Designing a minibinder for a CoA-binding protein

The target is a CoA-binding protein from Bacteroidota.

Target sequence: MRTPSGETIVVLGASSKPFRYSYAAVKELAGNGYHVVAIGSTSGMIGDVEIFGSMSPDTKAHTATVYLSPGHQDMYERWLTGGNVKRIIFNPGTENIPLRKKLEEAGVEVIWGCTLVMLSTGGF

Starting minibinder: VSRLTPSDRRELARWRRKRHRAARLLRRRGFRVTVHDRTGRLTIASPSGLSETVPFIGSAAGTDPASAPIARALVVWAVARILAREAAR

Folding the sequences together gives this model.
């Protein structure tokens, strides 16, 4: 099922450097009409989207997409397993098997996939 | 405008080389490839002119492993889509 336009998408590992794939993902998601919440270690802007340094505990989203190596994902585990998101996409190179197990136990749909490919094919 | 560090410049130069190498490999397989170094993109086209454009971009060292698999996934997708569109003609 295609994600409805206007849904909130969290990008974990966002960067304001235009030579990063997370930057491209934020631009494409916003261009497809999604409300993007960008979370990254360095503050900045991606077009009109501000990058925040931490996840607000009140944040709810349809999908989270991960642009972080597995070792940098631990700080988001509580939010991801806390009923705040329906689906998570682990982009190539970010796969985390222990975290996937916890997410599936929490009822989160887990995809090993490339968000940019999914957007291009209409499968997001 | 944020300033690029020396490490950023080295990584961008490595990715420029990887991008041009990828273009050469694709051309050997019969594709026409345009390299857009200013934006870090590749436009891959069949001989008949069906094309796809993908980002083939790099990052500073801390995200490099994730960037390489993503770049490969996008190129594989672009080629697969071009071949599927050729078959549907």
């Amino acid at each position: 099922m295609r994600t409805p336009s206007g849904e909130t998408i969290v990008v974990l590992g966002a960067s304001s450097k235009p030579f990063r794939y997370s930057y491209a993902a934020v631009k494409e998601l916003a261009g497809n009409g999604y409300h993007v919440v960008a979370i990254g270690s360095t503050s900045g802007m991606i077009g009109d989207v501000e990058i925040f340094g931490s996840m607000s505990p009140d944040t709810k989203a349809h999908t989270a997409t991960v642009y972080l190596s597995p070792g940098h994902q631990d700080m988001y585990e509580r939010w991801l397993t806390g009923g705040n998101v329906k689906r998570i996409i682990f982009n190539p190179g970010t796969e985390n098997i222990p975290l996937r197990k916890k997410l599936e136990e929490a009822g989160v749909e887990v995809i090993w996939g490339c968000t940019l490919v999914m957007l291009s094919t209409g499968g997001f | 405008v944020s300033r690029l560090t020396p490490s950023d410049r080295r990584e961008l130069a490595r990715w420029r080389r990887k991008r041009h190498r990828a273009a050469r490999l694709l051309r050997r397989r019969g594709f026409r490839v345009t390299v857009h170094d200013r934006t870090g993109r590749l436009t891959i086209a069949s001989p008949s002119g069906l094309s796809e454009t993908v980002p083939f971009i790099g990052s500073a060292a801390g995200t490099d492993p994730a960037s390489a698999p993503i770049a490969r996934a996008l190129v594989v997708w672009a080629v697969a889509r071009i071949l599927a569109r050729e078959a549907a003609r």

Every structure and outcome described here is a computational prediction, not a measurement.

Trial 1. D8G+F56L+A71S is applied to the starting design, the first reference (the best design so far). Binder D8 forms a salt bridge with target K17 and lies against F19, while A71 rests on target Y21 and F56 grazes it. The variant is far less likely to bind, by the model, and has no reliable pose. Losing the charge pair and placing glycine in a helix may both contribute.

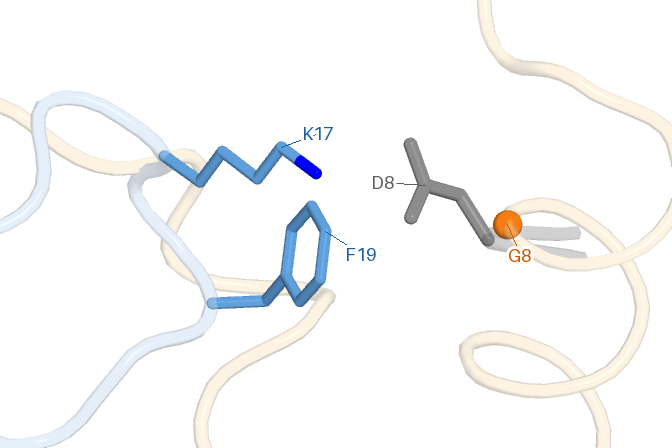
D8G near target K17 and F19, overlaid on the reference pose, with the old side chain gray, the new orange and target residues blue. Only one of the repeated predictions is pictured each time, with dashes for its possible hydrogen bonds; the text goes by what most predictions agree on, which may be fewer bonds.

Trial 2. F56L+I57L+I70F changes the marginal F56 and two isoleucines: I57 lies along target F19, R20 and Y21, and I70 sits among target Y21, Y67 and P92. The modelled interface deteriorates sharply. No dependable complex emerges; a ring may fit poorly at 70, but its effect is not isolated.

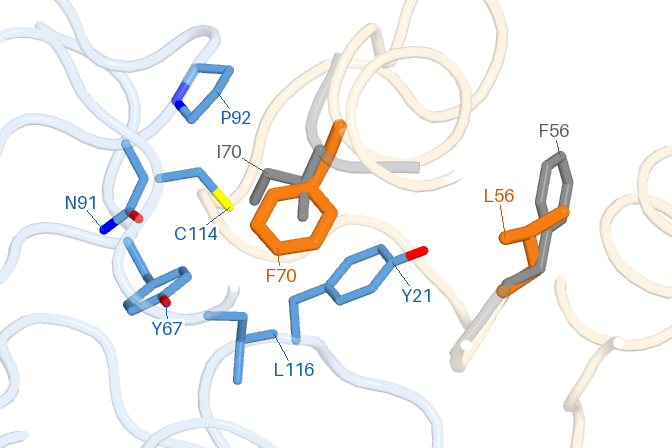
I70F+F56L overlaid on the reference pose, near target Y21, Y67 and P92.

Trial 3. In L12H+F56M+G58A, the original L12 contacts target F19, while F56 and G58 only skim target Y21 and F19, respectively. By the model, binding becomes less likely. Binder H12 still meets target F19, and both loop residues remain peripheral, so the contacts do not explain the decline.

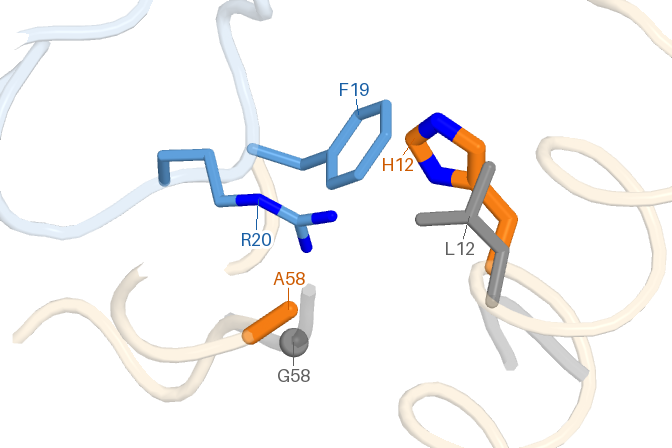
G58A+L12H beside target F19 and R20.

Trial 4. S67R+I70A+A71N alters three residues of the binder's second helix that face target Y21, with I70 also reaching target Y67 and P92. The model makes this design much less likely to bind and cannot place it with confidence. Shrinking the isoleucine and adding larger polar neighbours probably spoils a nonpolar surface suited to the target's rings.

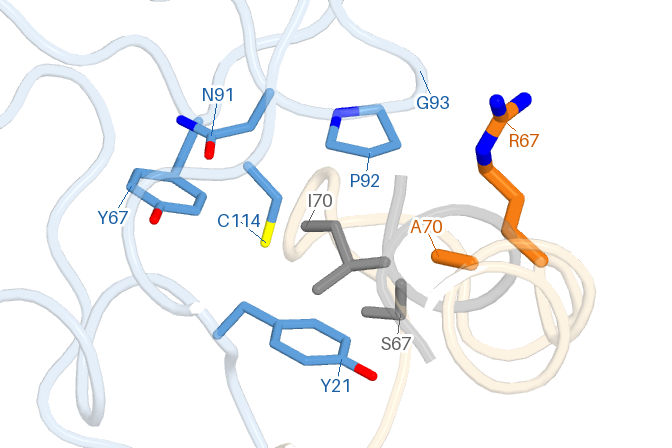
I70A+S67R near target Y21, Y67 and P92.

Trial 5. L4Q+L12Y+L74V replaces three leucines: L4 and L12 touch target F19, and L74 touches target Y21 and L116. The modelled interface deteriorates. Binder Y12 keeps its contact, but Q4 only brushes target F19, and V74 scarcely reaches target Y21, C114 and V117. Thinner hydrophobic packing at either site could be responsible.

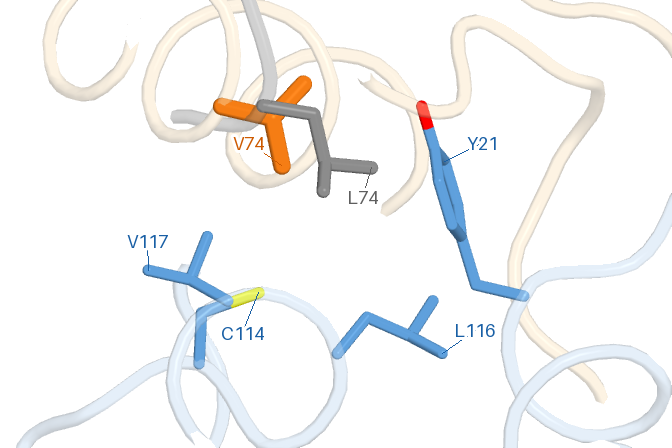
L74V with target Y21, C114, L116 and V117.

Trial 6. L4Y+L12F+L74Y turns the same leucines, against target F19, Y21 and L116, into aromatic residues. Binding is far less likely, by the model, and the pose is uncertain. Flat, rigid rings may not fit where leucine does, though no single mutation can be blamed.

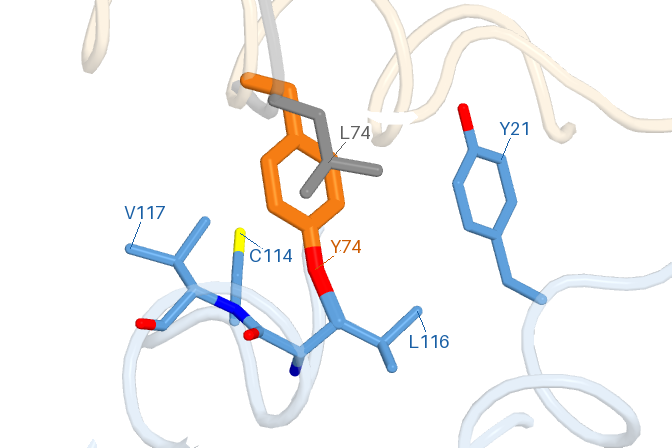
L74Y with target Y21, C114, L116 and V117.

Trial 7. I57F enlarges the loop residue that lies along target F19, R20 and Y21 and hydrogen-bonds to Y21 through its backbone. The modelled interface improves, and this variant becomes the reference. F57 keeps all those contacts; elsewhere, binder P65 gains target S69 and binder L4 leaves target F19. The broader ring plausibly covers this aromatic patch more fully.

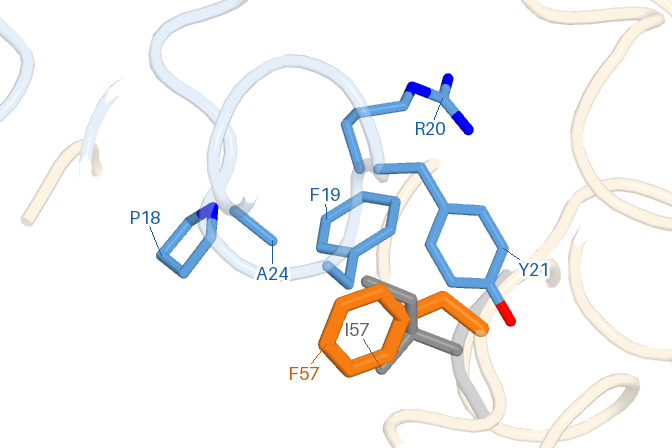
I57F beside target F19, R20 and Y21.

Trial 8. A73L lengthens a second-helix side chain that only just reaches target P92 and V117. The result is less likely to bind, by the model. L73 settles against target P92 and C114, but binder L74 loses target V117. The added bulk seems to gain its contacts at a neighbour's expense.

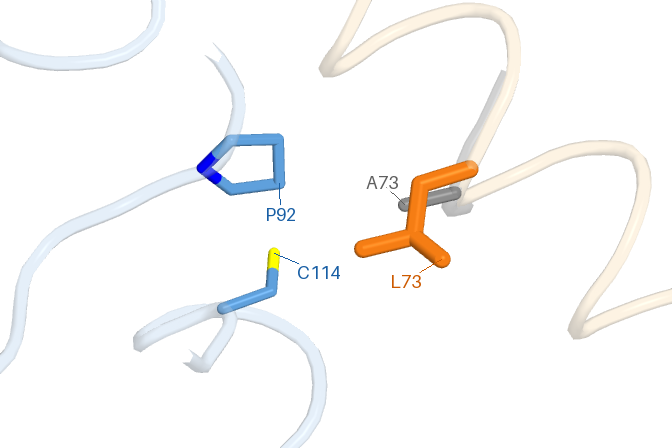
A73L with target P92 and C114.

Trial 9. P69Q+I70A changes adjacent helix residues: P69 rests on target P92 and G93, and I70 on target Y21, Y67 and P92. A large deterioration of the modelled interface follows, leaving no trustworthy pose. Both mutations reduce the nonpolar surface offered to target P92, a possible cause.

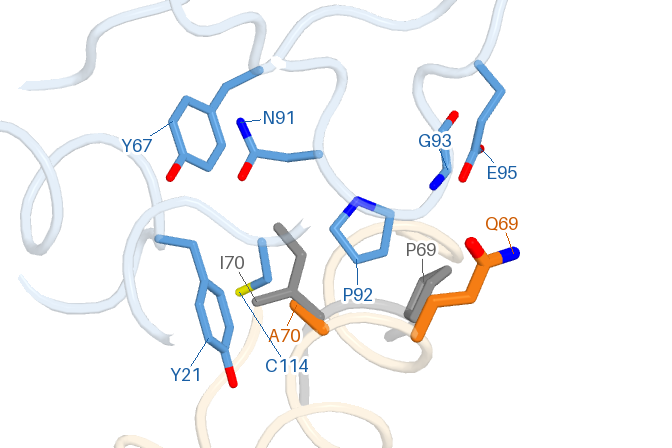
I70A+P69Q near target Y21, Y67, P92 and G93.

Trial 10. P55V+P65H+P69W replaces three prolines. P55 touches target Y21 and hydrogen-bonds to it through the backbone, P65 meets target S69, and P69 meets target P92 and G93. By the model, the variant is far less likely to bind. Its placement is unreliable, perhaps because the prolines held the backbone in shape or because the larger replacements crowd the target.

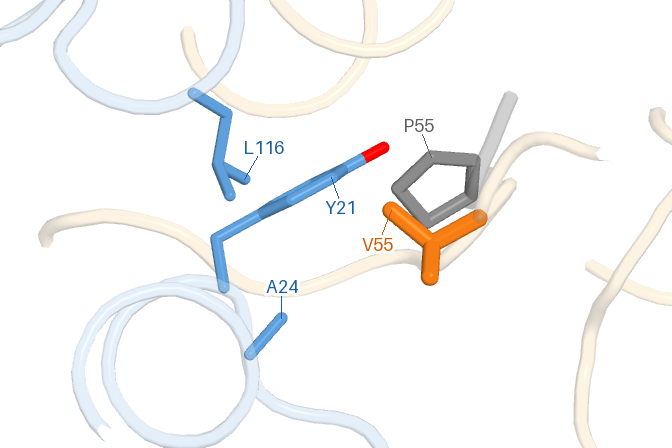
P55V with target Y21, A24 and L116.

Trial 11. T53S+F57P changes a strand residue with no persistent target contact and the ring lying along target F19, R20 and Y21. The modelled interface deteriorates. P57 still touches target F19 and Y21 but loses R20 and the backbone hydrogen bond. Proline is smaller and has no amide hydrogen to donate, which makes it the likelier cause, although T53S is not tested separately.

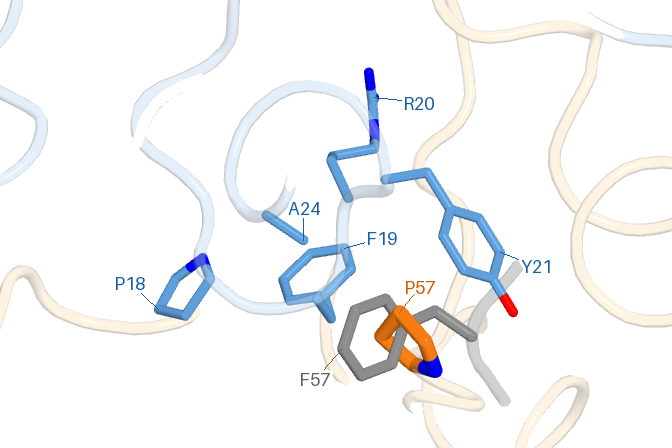
F57P beside target F19, R20 and Y21.

Trial 12. I70F+A71V enlarges both I70, among target Y21, Y67 and P92, and A71, which in this reference only grazes target Y21. Binding becomes much less likely, by the model, with no convincing pose. This face of the helix may have little room to spare.

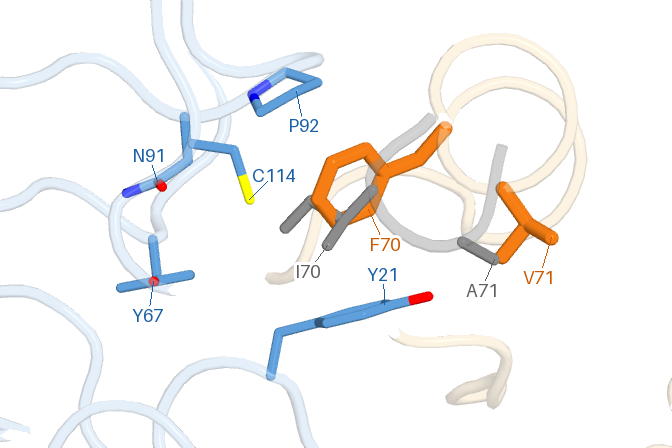
I70F+A71V near target Y21, Y67 and P92.

Trial 13. I70W alone changes the residue set against target Y21, Y67 and P92. The modelled interface deteriorates severely, and the binder has no well-defined placement. With position 70 now isolated, and the alanine and phenylalanine variants in agreement, the site appears to suit a medium-sized aliphatic side chain.

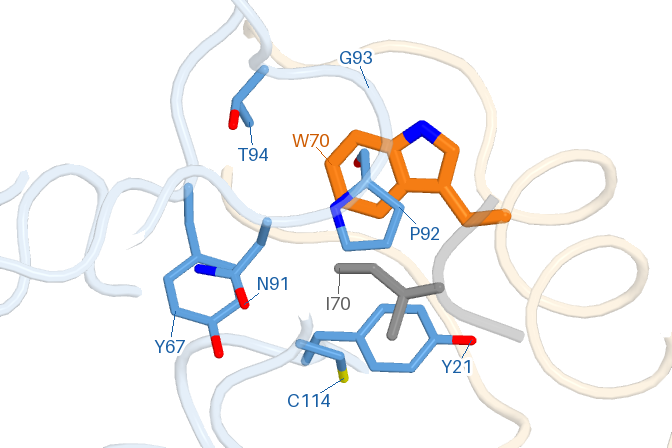
I70W among target Y21, Y67, N91 and P92.

Trial 14. L50V+D64E+S67A makes three conservative changes. Binder L50 has no lasting target contact, D64 skims target R20, Y21 and Y67, and binder S67 rests on target Y21. The design is far more likely to bind, by the model, and becomes the reference, retaining F57. E64 forms a salt bridge with target R20, A67 stays on target Y21, and V50 still makes no steady contact. Target S69 loses binder P65 but gains backbone hydrogen bonding with binder T63. Glutamate's longer reach and alanine's preference for helices may both help, though their shares cannot be separated.

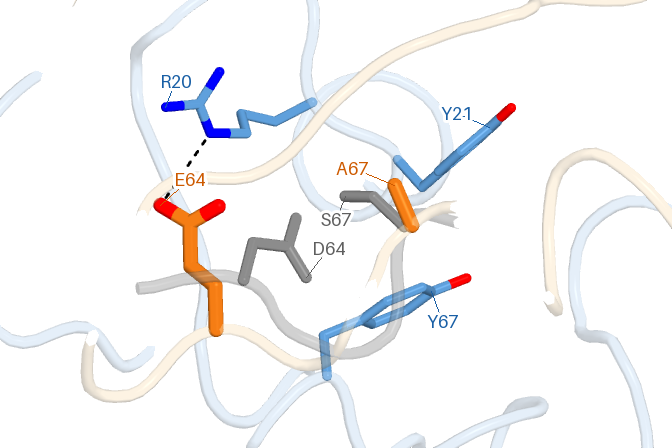
D64E+S67A with target R20, Y21 and Y67.

Trial 15. W15Q+W77H replaces two tryptophans: W15 has no stable target contact, while W77 lies on target V117, S120 and T121. The modelled interface improves, and both mutations join the reference. Q15 hydrogen-bonds to the backbone of target F19, and H77 keeps target V117 and T121. Binder D8 and E11 gain contact with target F19, and binder E64 hydrogen-bonds to target S69, while binder T63 lets go of target S69 and H72. A closer fit of the first helix around target F19 may explain the gain, but neither mutation is tested alone.

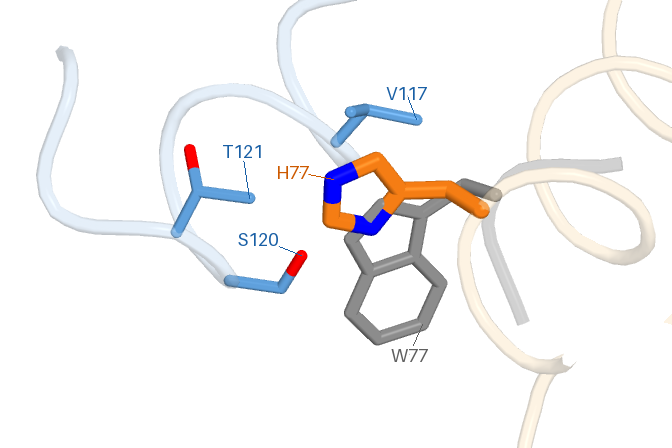
W77H with target V117, S120 and T121.

Trial 16. L74P puts proline within the second helix, where leucine contacts target Y21, L116 and V117. The model finds this variant far less likely to bind. P74 merely brushes target Y21 and V117. Binder A71 gains a backbone hydrogen bond to target Y21 and binder A73 meets target C114, but binder P55 and E64 lose their hydrogen bonds to target Y21 and S69, respectively. Proline probably distorts the helix as well as removing leucine's reach.

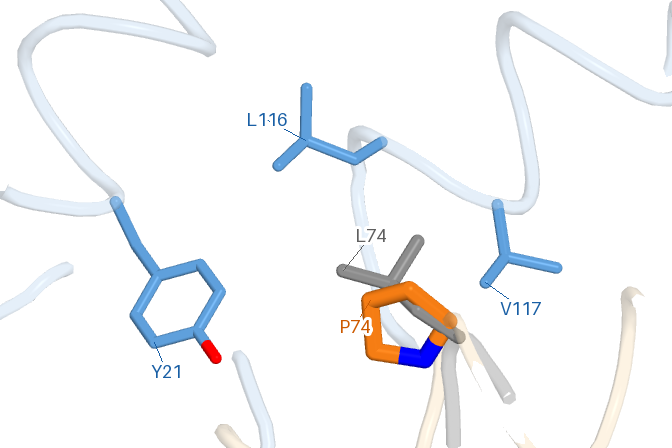
L74P with target Y21, L116 and V117.

The best design is that of trial 15, which carries W15Q+L50V+I57F+D64E+S67A+W77H and is far more likely to bind than the starting design, by the model.

Final sequence: VSRLTPSDRRELARQRRKRHRAARLLRRRGFRVTVHDRTGRLTIASPSGVSETVPFFGSAAGTEPAAAPIARALVVHAVARILAREAAR

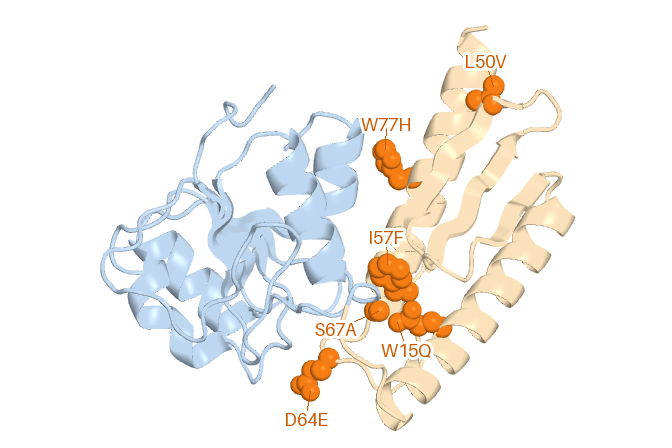
The final complex, with the target pale blue, the binder pale orange and side chains that differ from the start as orange spheres.

The predictions favor a binder that surrounds target Y21 with closely fitted nonpolar residues. On the binder, this means phenylalanine at 57, proline at 55, backbone hydrogen bonds from both, and a helix face with small alanines at 67 and 71. On that face, I70 reaches target Y67 and P92, P69 also covers target P92, and L74 extends to target L116 and V117. Single mutations support the choices at 57, 70 and 74; the others rest on combined changes.

Around this core, the predictions favor mostly polar side chains long enough to find partners. In the final model, binder D8 pairs with target K17, binder E11 now supplies the salt bridge to target R20, and binder E64 hydrogen-bonds to target S69 and H72. Binder L12 and Q15 engage target F19 by packing and by a hydrogen bond to its backbone, and histidine suffices at 77 against target V117 and T121. The predictions disfavor aromatic or shortened side chains at 70 and 74, leucine's extra bulk at 73, proline at 57 or 74, and combinations that remove D8 or the binder's interface prolines.